The target was the DUF3168 domain-containing protein of Rothia terrae.

Target sequence: MNPTEFVQTVLSQAIDVPVHSQVPLQVPDTFLLHTMTANRPVANGPVTASMDTSFAISVISPSNAKAFAIAQKVTEIFEDIYEQGKEVGSSGLAYFSAEMLPLKQPNVSAVTEKLSHQYNAQYRLIIT

Starting minibinder: SPPPTPEQRKLIKVFELRGAKLEAKPTWTADDLDRIRRMIDVAKVYAGDPALVARLEAIERRILAQ

Predicted starting complex, target first:
Amino acid sequence: MNPTEFVQTVLSQAIDVPVHSQVPLQVPDTFLLHTMTANRPVANGPVTASMDTSFAISVISPSNAKAFAIAQKVTEIFEDIYEQGKEVGSSGLAYFSAEMLPLKQPNVSAVTEKLSHQYNAQYRLIIT
Amino acid sequence: SPPPTPEQRKLIKVFELRGAKLEAKPTWTADDLDRIRRMIDVAKVYAGDPALVARLEAIERRILAQ
């Protein structure tokens, strides 16, 4: 599956709040947003290539505790797939790293127009 | 030759595990062939371990020969 589909499927199966690849028209109170920030084929293959990707993943919620717990869960999900050699669809991980960005004070989100807590992380995923 | 990085050691371990699981199957599908080929591509670029690549390529040959 393509990298965005892999991330969407992995997170949607494991996390019971809405997961989106772009800001939805009707914005939930609590949701995840993932954006692919880099995507390179691992080899010059015509059809099915492994992808070296980077994703920015944001967790947004009016609850700080919920946003933090979900952000921790995202890292744990990818780490488990990587460390256990798991597959989702017919894809798996050859590499995983995560960098949690510094915590920010809550502010009025430009996305939700509500006071929200937001946890951001950068993930590098080599998807096979 | 330089020693493997921590990331390379993890990749080699994970791919040996995934390779062993695949090799243990009684029969293989078209999806299994795609799986091993994608793993070979990544191993060639990132693992820095020709022995791992050779083991994965041997699995591919067995799948093709079934």

All structures and binding outcomes here are computed predictions, with no laboratory measurement of affinity behind them.

## Step 1: position 21

Changing the binder's lysine 21 to arginine gave higher predicted affinity. From the first helix, the lysine had hydrogen-bonded to the backbone of target Gln84. Arginine kept that bond and added one to the backbone of Gly85, probably because its broad guanidinium group can serve neighbouring carbonyls at once. This design became the baseline.

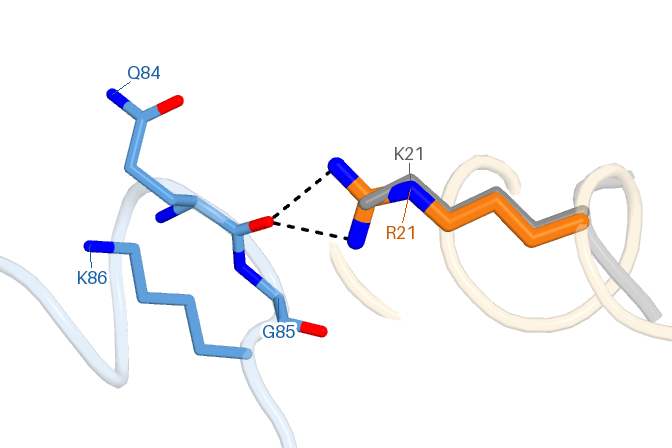
Lysine 21 to arginine beside target Gln84, Gly85 and Lys86, with the old side chain gray, the new one orange and target residues blue. The close-ups each come from a single predicted structure, whose polar contacts are dashed; a bond that most other predictions lack is treated as absent in the text.

## Step 2: position 17

With binder leucine 17 changed to phenylalanine, predicted affinity was far lower. The leucine, in the first helix, had only grazed target Gln84 and Gly85, and the variant had no reliable binding pose. A rigid ring may have been too bulky there, though such light contacts hardly explained the loss. Leucine stayed.

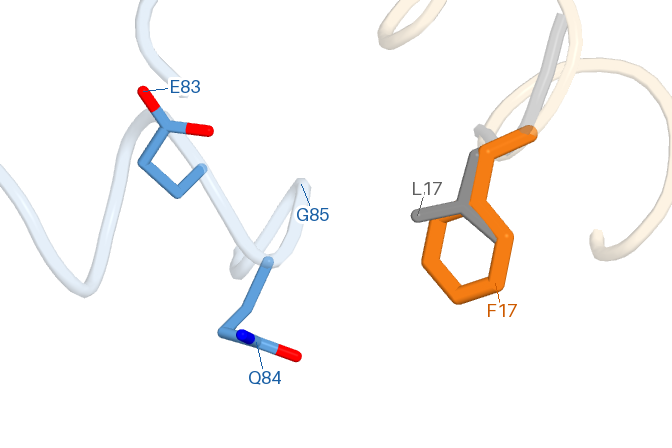
Leucine 17 to phenylalanine, overlaid on the earlier pose, near target Glu83, Gln84 and Gly85.

## Step 3: position 21

Binder arginine 21 to phenylalanine lowered predicted affinity sharply, and no convincing complex emerged. Phenylalanine has neither a charge nor a side-chain donor, so it could not have replaced the hydrogen bonds to the backbone of target Gln84 and Gly85. The baseline kept arginine.

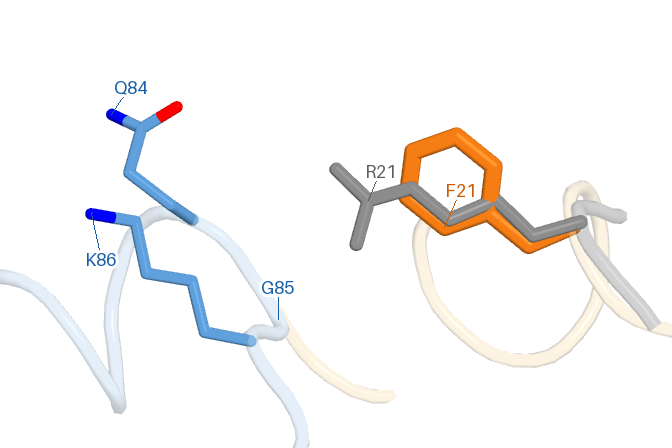
Arginine 21 to phenylalanine beside target Gln84, Gly85 and Lys86.

## Step 4: positions 10, 21 and 35

Three binder changes, lysine 10 to leucine, arginine 21 to serine and arginine 35 to methionine, together gave much lower predicted affinity and an uncertain pose. Binder Lys10 had formed a salt bridge with target Glu83, and Arg35, in the second helix, another with target Glu87. Removing these charges along with Arg21 may have cost too many polar contacts, but no single change could be blamed. All were dropped.

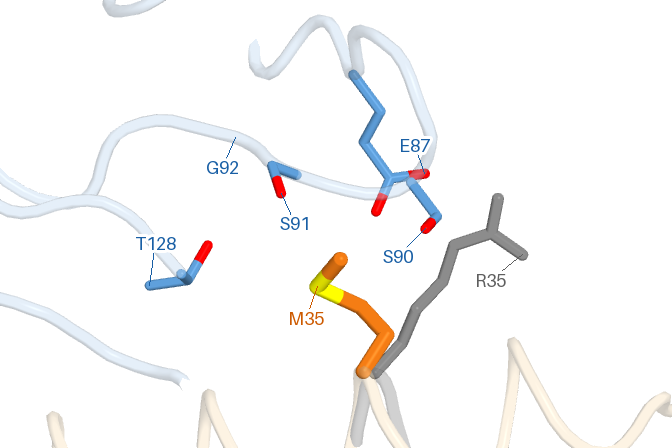
Arginine 35 to methionine, overlaid on the earlier pose, near target Glu87, Ser90 and Thr128.

## Step 5: position 7

Predicted affinity rose when binder glutamate 7 became phenylalanine. The glutamate, early in the first helix, had rested against target Tyr95, while the ring reached both Tyr95 and Ile126. An aromatic group probably suited these largely nonpolar strand residues better than a carboxylate did.

Nearby, binder Lys10 gave up its salt bridge to target Glu83, packed against Tyr95 and bonded to Tyr82 through its own backbone. Binder Lys13 paired with that glutamate instead. Phe7 joined the baseline.

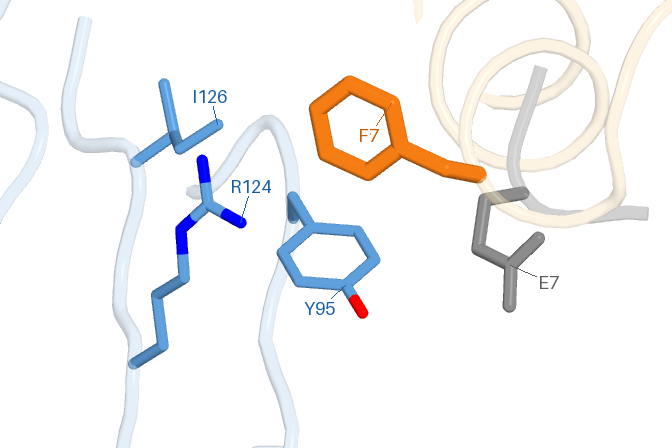
Glutamate 7 to phenylalanine beside target Tyr95, Arg124 and Ile126.

## Step 6: positions 39 and 41

The binder's second helix took methionine 39 to leucine and aspartate 41 to glutamine, and predicted affinity was lower. Neither residue at position 39 touched the target consistently. Where the aspartate had only brushed the target, Gln41 packed against its Ala43 and bonded to its Ser50 backbone.

However, binder Phe7 lost target Ile126, and binder Lys10 returned to target Glu83 at the expense of Tyr95 and the bond to Tyr82. Those distant losses may have outweighed the local gain. The pair was discarded.

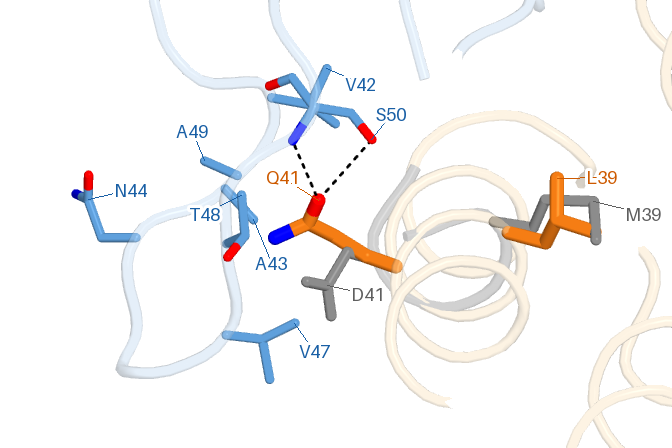
Aspartate 41 to glutamine and methionine 39 to leucine, with target Val42, Ala43, Thr48 and Ser50.

## Step 7: positions 14 and 35

Binder valine 14 to isoleucine, combined with arginine 35 to glutamine, raised predicted affinity. Isoleucine lay against target Tyr82 and Ala94, just as valine had. Gln35 abandoned the salt bridge with target Glu87 and hydrogen-bonded to Thr128 and to the backbones of Ser90 and Thr128. Binder Arg38 shifted toward target Thr48 and Ala49.

An amide can both donate and accept hydrogen bonds, which plausibly suited this site, although neither change was tested alone. Both were carried forward.

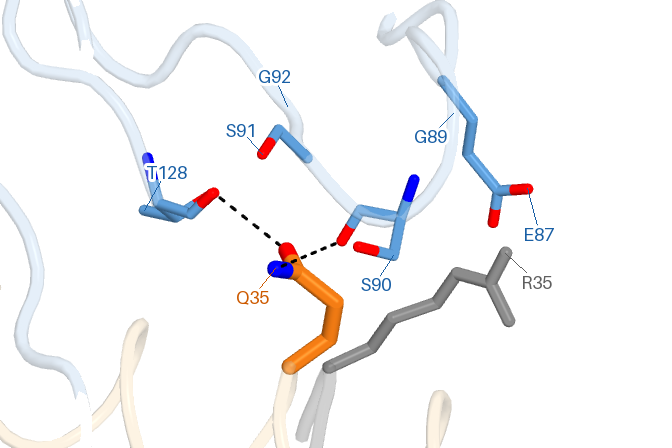
Arginine 35 to glutamine among target Glu87, Ser90, Ser91 and Thr128.

## Step 8: position 10

Binder lysine 10 to tryptophan left predicted affinity far lower, with no dependable pose. The slender lysine had lain against target Tyr82 and Tyr95. Despite these aromatic neighbours, a wide indole may not have fitted, and the positive charge was also gone. Lysine was retained.

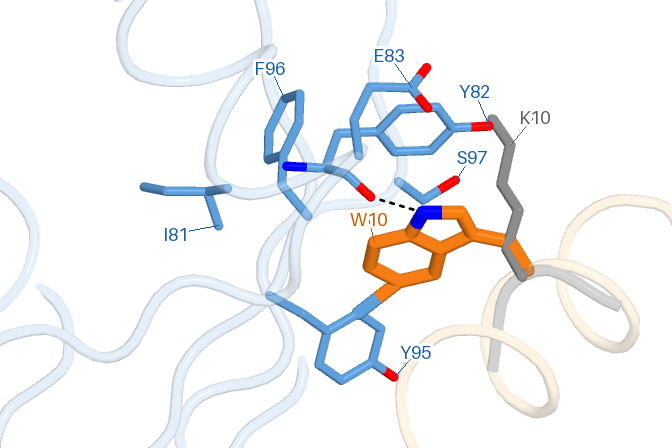
Lysine 10 to tryptophan near target Tyr82, Tyr95 and Phe96.

## Step 9: position 21

Predicted affinity fell steeply when binder arginine 21 was changed to glutamine. The amide still bonded to the backbone of target Gln84 but missed Gly85, and binder Arg38 lost its bonds to target Ala49 and Ser50. The original lysine had also missed Gly85, so the shorter reach and absent charge may have mattered too. Arginine remained.

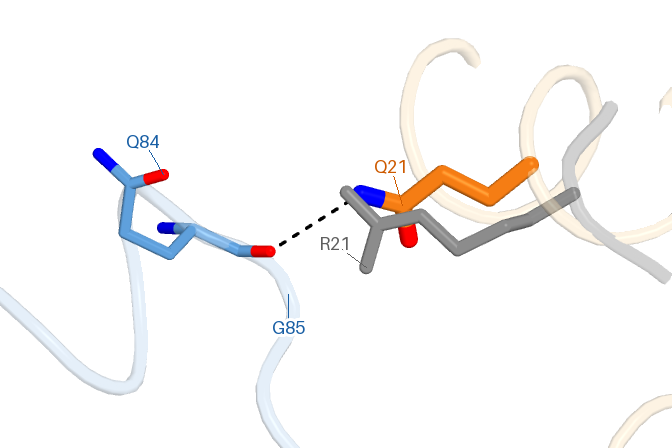
Arginine 21 to glutamine beside target Gln84 and Gly85.

## Step 10: positions 11, 18 and 38

Changing binder leucine 11 to histidine, arginine 18 to lysine and arginine 38 to asparagine gave far lower predicted affinity, and the complex could not be modelled with confidence. Leu11 had covered target Ala94, Arg18 had bonded to target Thr128, and Arg38 had engaged the target loop from Thr48 to Ser50. Any of these contacts could have suffered, and the baseline stood.

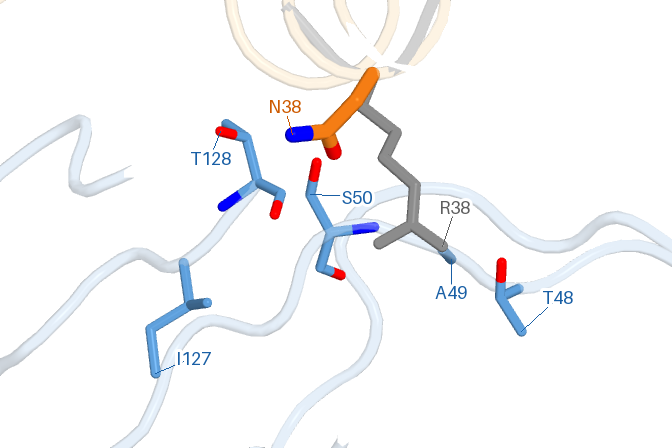
Arginine 38 to asparagine, overlaid on the earlier pose, near target Thr48, Ser50 and Thr128.

## Step 11: positions 18 and 38

Much lower predicted affinity followed binder arginine 18 to asparagine and arginine 38 to tryptophan. No trustworthy pose was found. The arginines, one on each helix, had both contacted target Thr128. Asparagine may have been too short or tryptophan too bulky, and both removed a charge. Neither was kept.

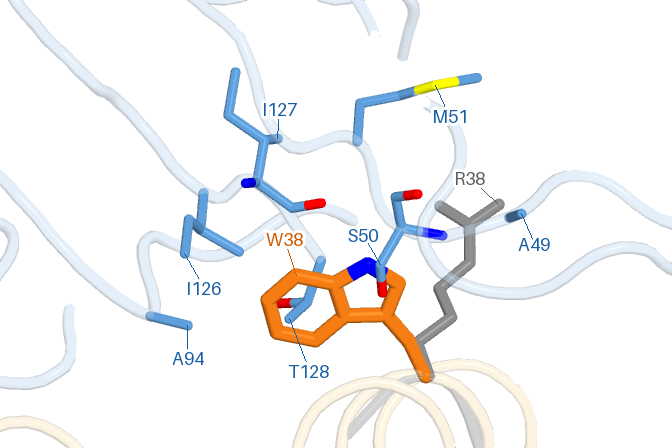
Arginine 38 to tryptophan, overlaid on the earlier pose, near target Ala49, Ser50 and Thr128.

## Step 12: positions 9, 14 and 41

Binder arginine 9 to glutamate, isoleucine 14 to glycine and aspartate 41 to glutamine jointly produced higher predicted affinity. Position 9 made no lasting target contact before or after, and Gln41 packed against target Ala43 as the aspartate had in the baseline. Gly14 lost target Ala94 and only skimmed Tyr82.

These local contacts did not explain the gain. Elsewhere, binder Lys10 gained packing and a hydrogen bond with target Phe96, binder Leu17 settled against target Gln84, and binder Lys13 lost its salt bridge. Less bulk at position 14 may have let the helix reseat, but that change was not isolated. All three entered the baseline.

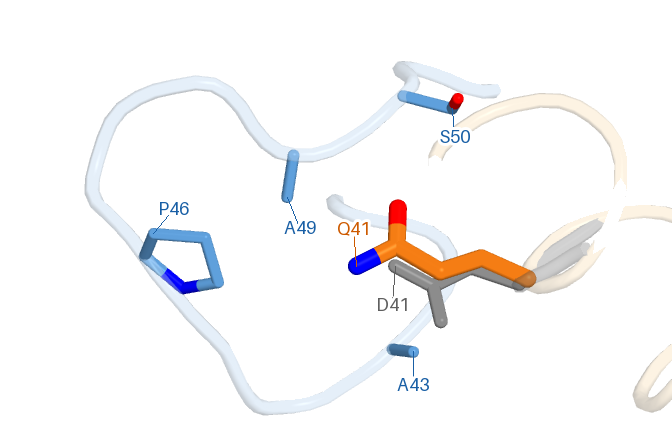
Aspartate 41 to glutamine near target Ala43, Pro46, Ala49 and Ser50.

## Step 13: position 10

Predicted affinity was lower with binder lysine 10 changed to arginine. Arginine preserved the contacts with target Tyr82 and Tyr95 and added a salt bridge to Glu79, but lost both the packing and the hydrogen bond with Phe96. Fit therefore seemed to count for more than an extra ion pair. The baseline kept lysine.

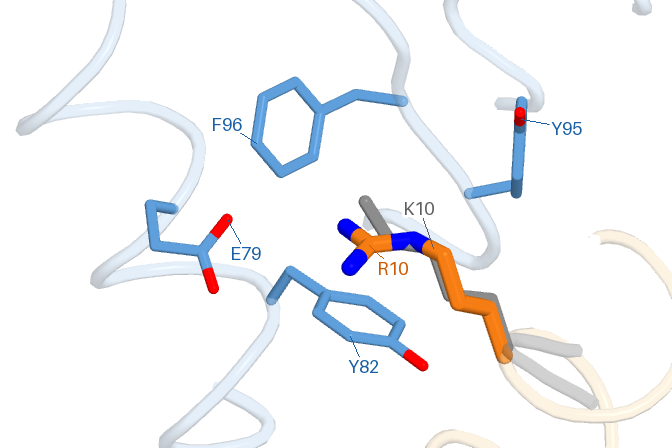
Lysine 10 to arginine among target Glu79, Tyr82, Tyr95 and Phe96.

## Step 14: positions 10, 11 and 21

Binder lysine 10 to asparagine, leucine 11 to phenylalanine and arginine 21 to histidine cut predicted affinity heavily and left the pose unresolved. The shorter residues at 10 and 21 probably could not reach the target backbone at Phe96 and Gly85, while a ring at 11 may have crowded target Ala94. The effects were inseparable, and all three changes were set aside.

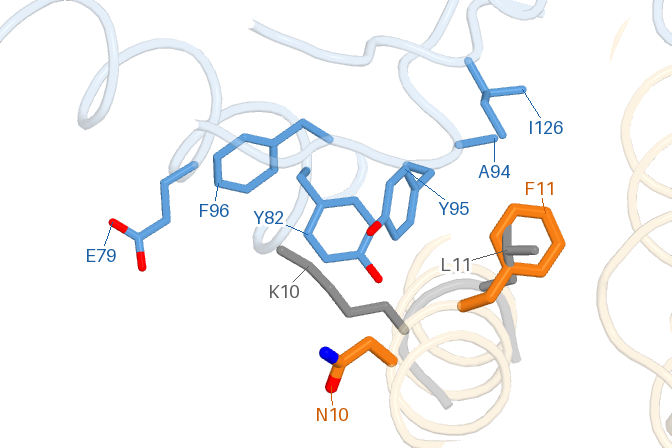
Lysine 10 to asparagine and leucine 11 to phenylalanine near target Tyr82, Ala94, Tyr95 and Phe96.

## Step 15: positions 18 and 38

With binder arginine 18 changed to histidine and arginine 38 to glutamate, predicted affinity was far lower and no credible pose remained. Histidine may have fallen short of target Thr128, and glutamate could not donate a side-chain hydrogen bond to the backbone of target Thr48. Either might have been responsible. Both arginines stayed.

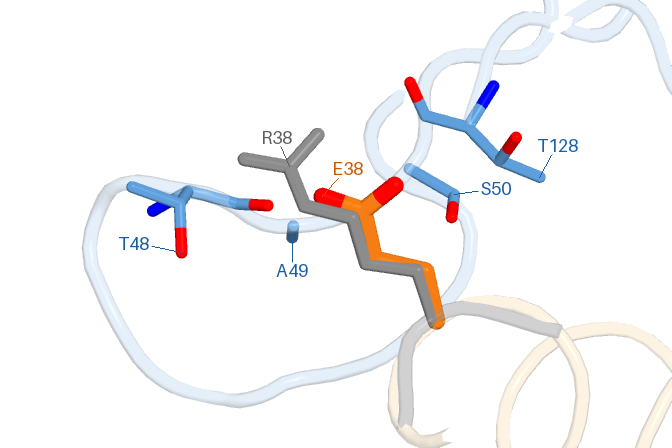
Arginine 38 to glutamate, overlaid on the earlier pose, near target Thr48, Ser50 and Thr128.

## Step 16: position 38

Binder arginine 38 to lysine left predicted affinity essentially unchanged. Lysine lost the hydrogen bond to the backbone of target Thr48, yet still packed against Thr48 and Thr128 and bonded to Ser50 through its own backbone. A long, positive side chain appeared sufficient. The baseline was not replaced.

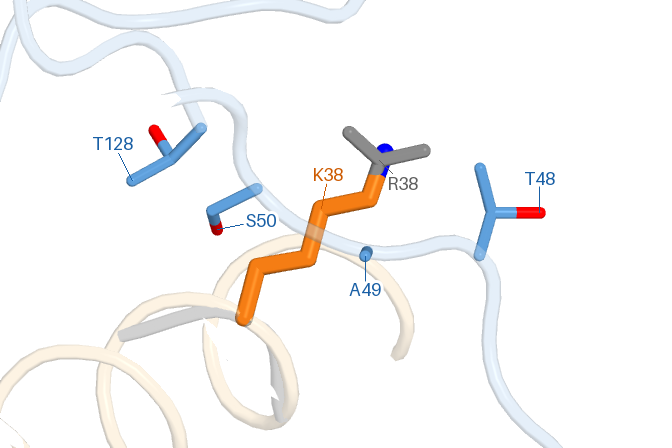
Arginine 38 to lysine beside target Thr48, Ala49, Ser50 and Thr128.

## The design and its interface

The best design came from step 12, with a confidently modelled interface and far higher predicted affinity than the start. It carried the new residues Phe7, Glu9, Gly14, Arg21, Gln35 and Gln41.

Final sequence: SPPPTPFQEKLIKGFELRGARLEAKPTWTADDLDQIRRMIQVAKVYAGDPALVARLEAIERRILAQ

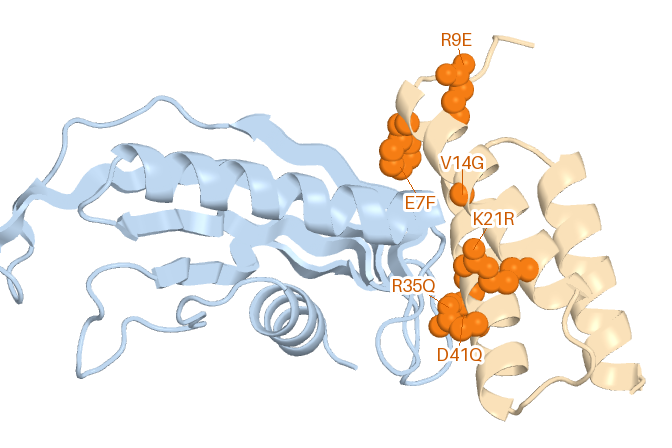
The whole final complex, with the target pale blue, the binder pale orange and side chains that differ from the start as orange spheres.

On the binder's first helix, the predictions favored an aromatic ring at 7 against target Tyr95 and Ile126, a slender lysine at 10 reaching target Phe96, and arginine at 21 bonding to the backbone of target Gln84 and Gly85. Binder Leu11 and Phe15 covered target Ala94, and binder Arg18 bonded to target Thr128, though none was varied alone.

On the second helix, they favored arginine or lysine at 38 and, less certainly, glutamine at 35, both meeting target Thr128. Binder Val42, Val45 and Tyr46, never varied, made a nonpolar patch against the target's own Val42, with the tyrosine also bonding to target Asp52.

The predictions disfavored large rings at binder positions 10 and 17, uncharged replacements at 21, and changing Arg18 and Arg38 together. Overall, they tended to reward close packing and hydrogen bonds to the target's backbone more than added salt bridges.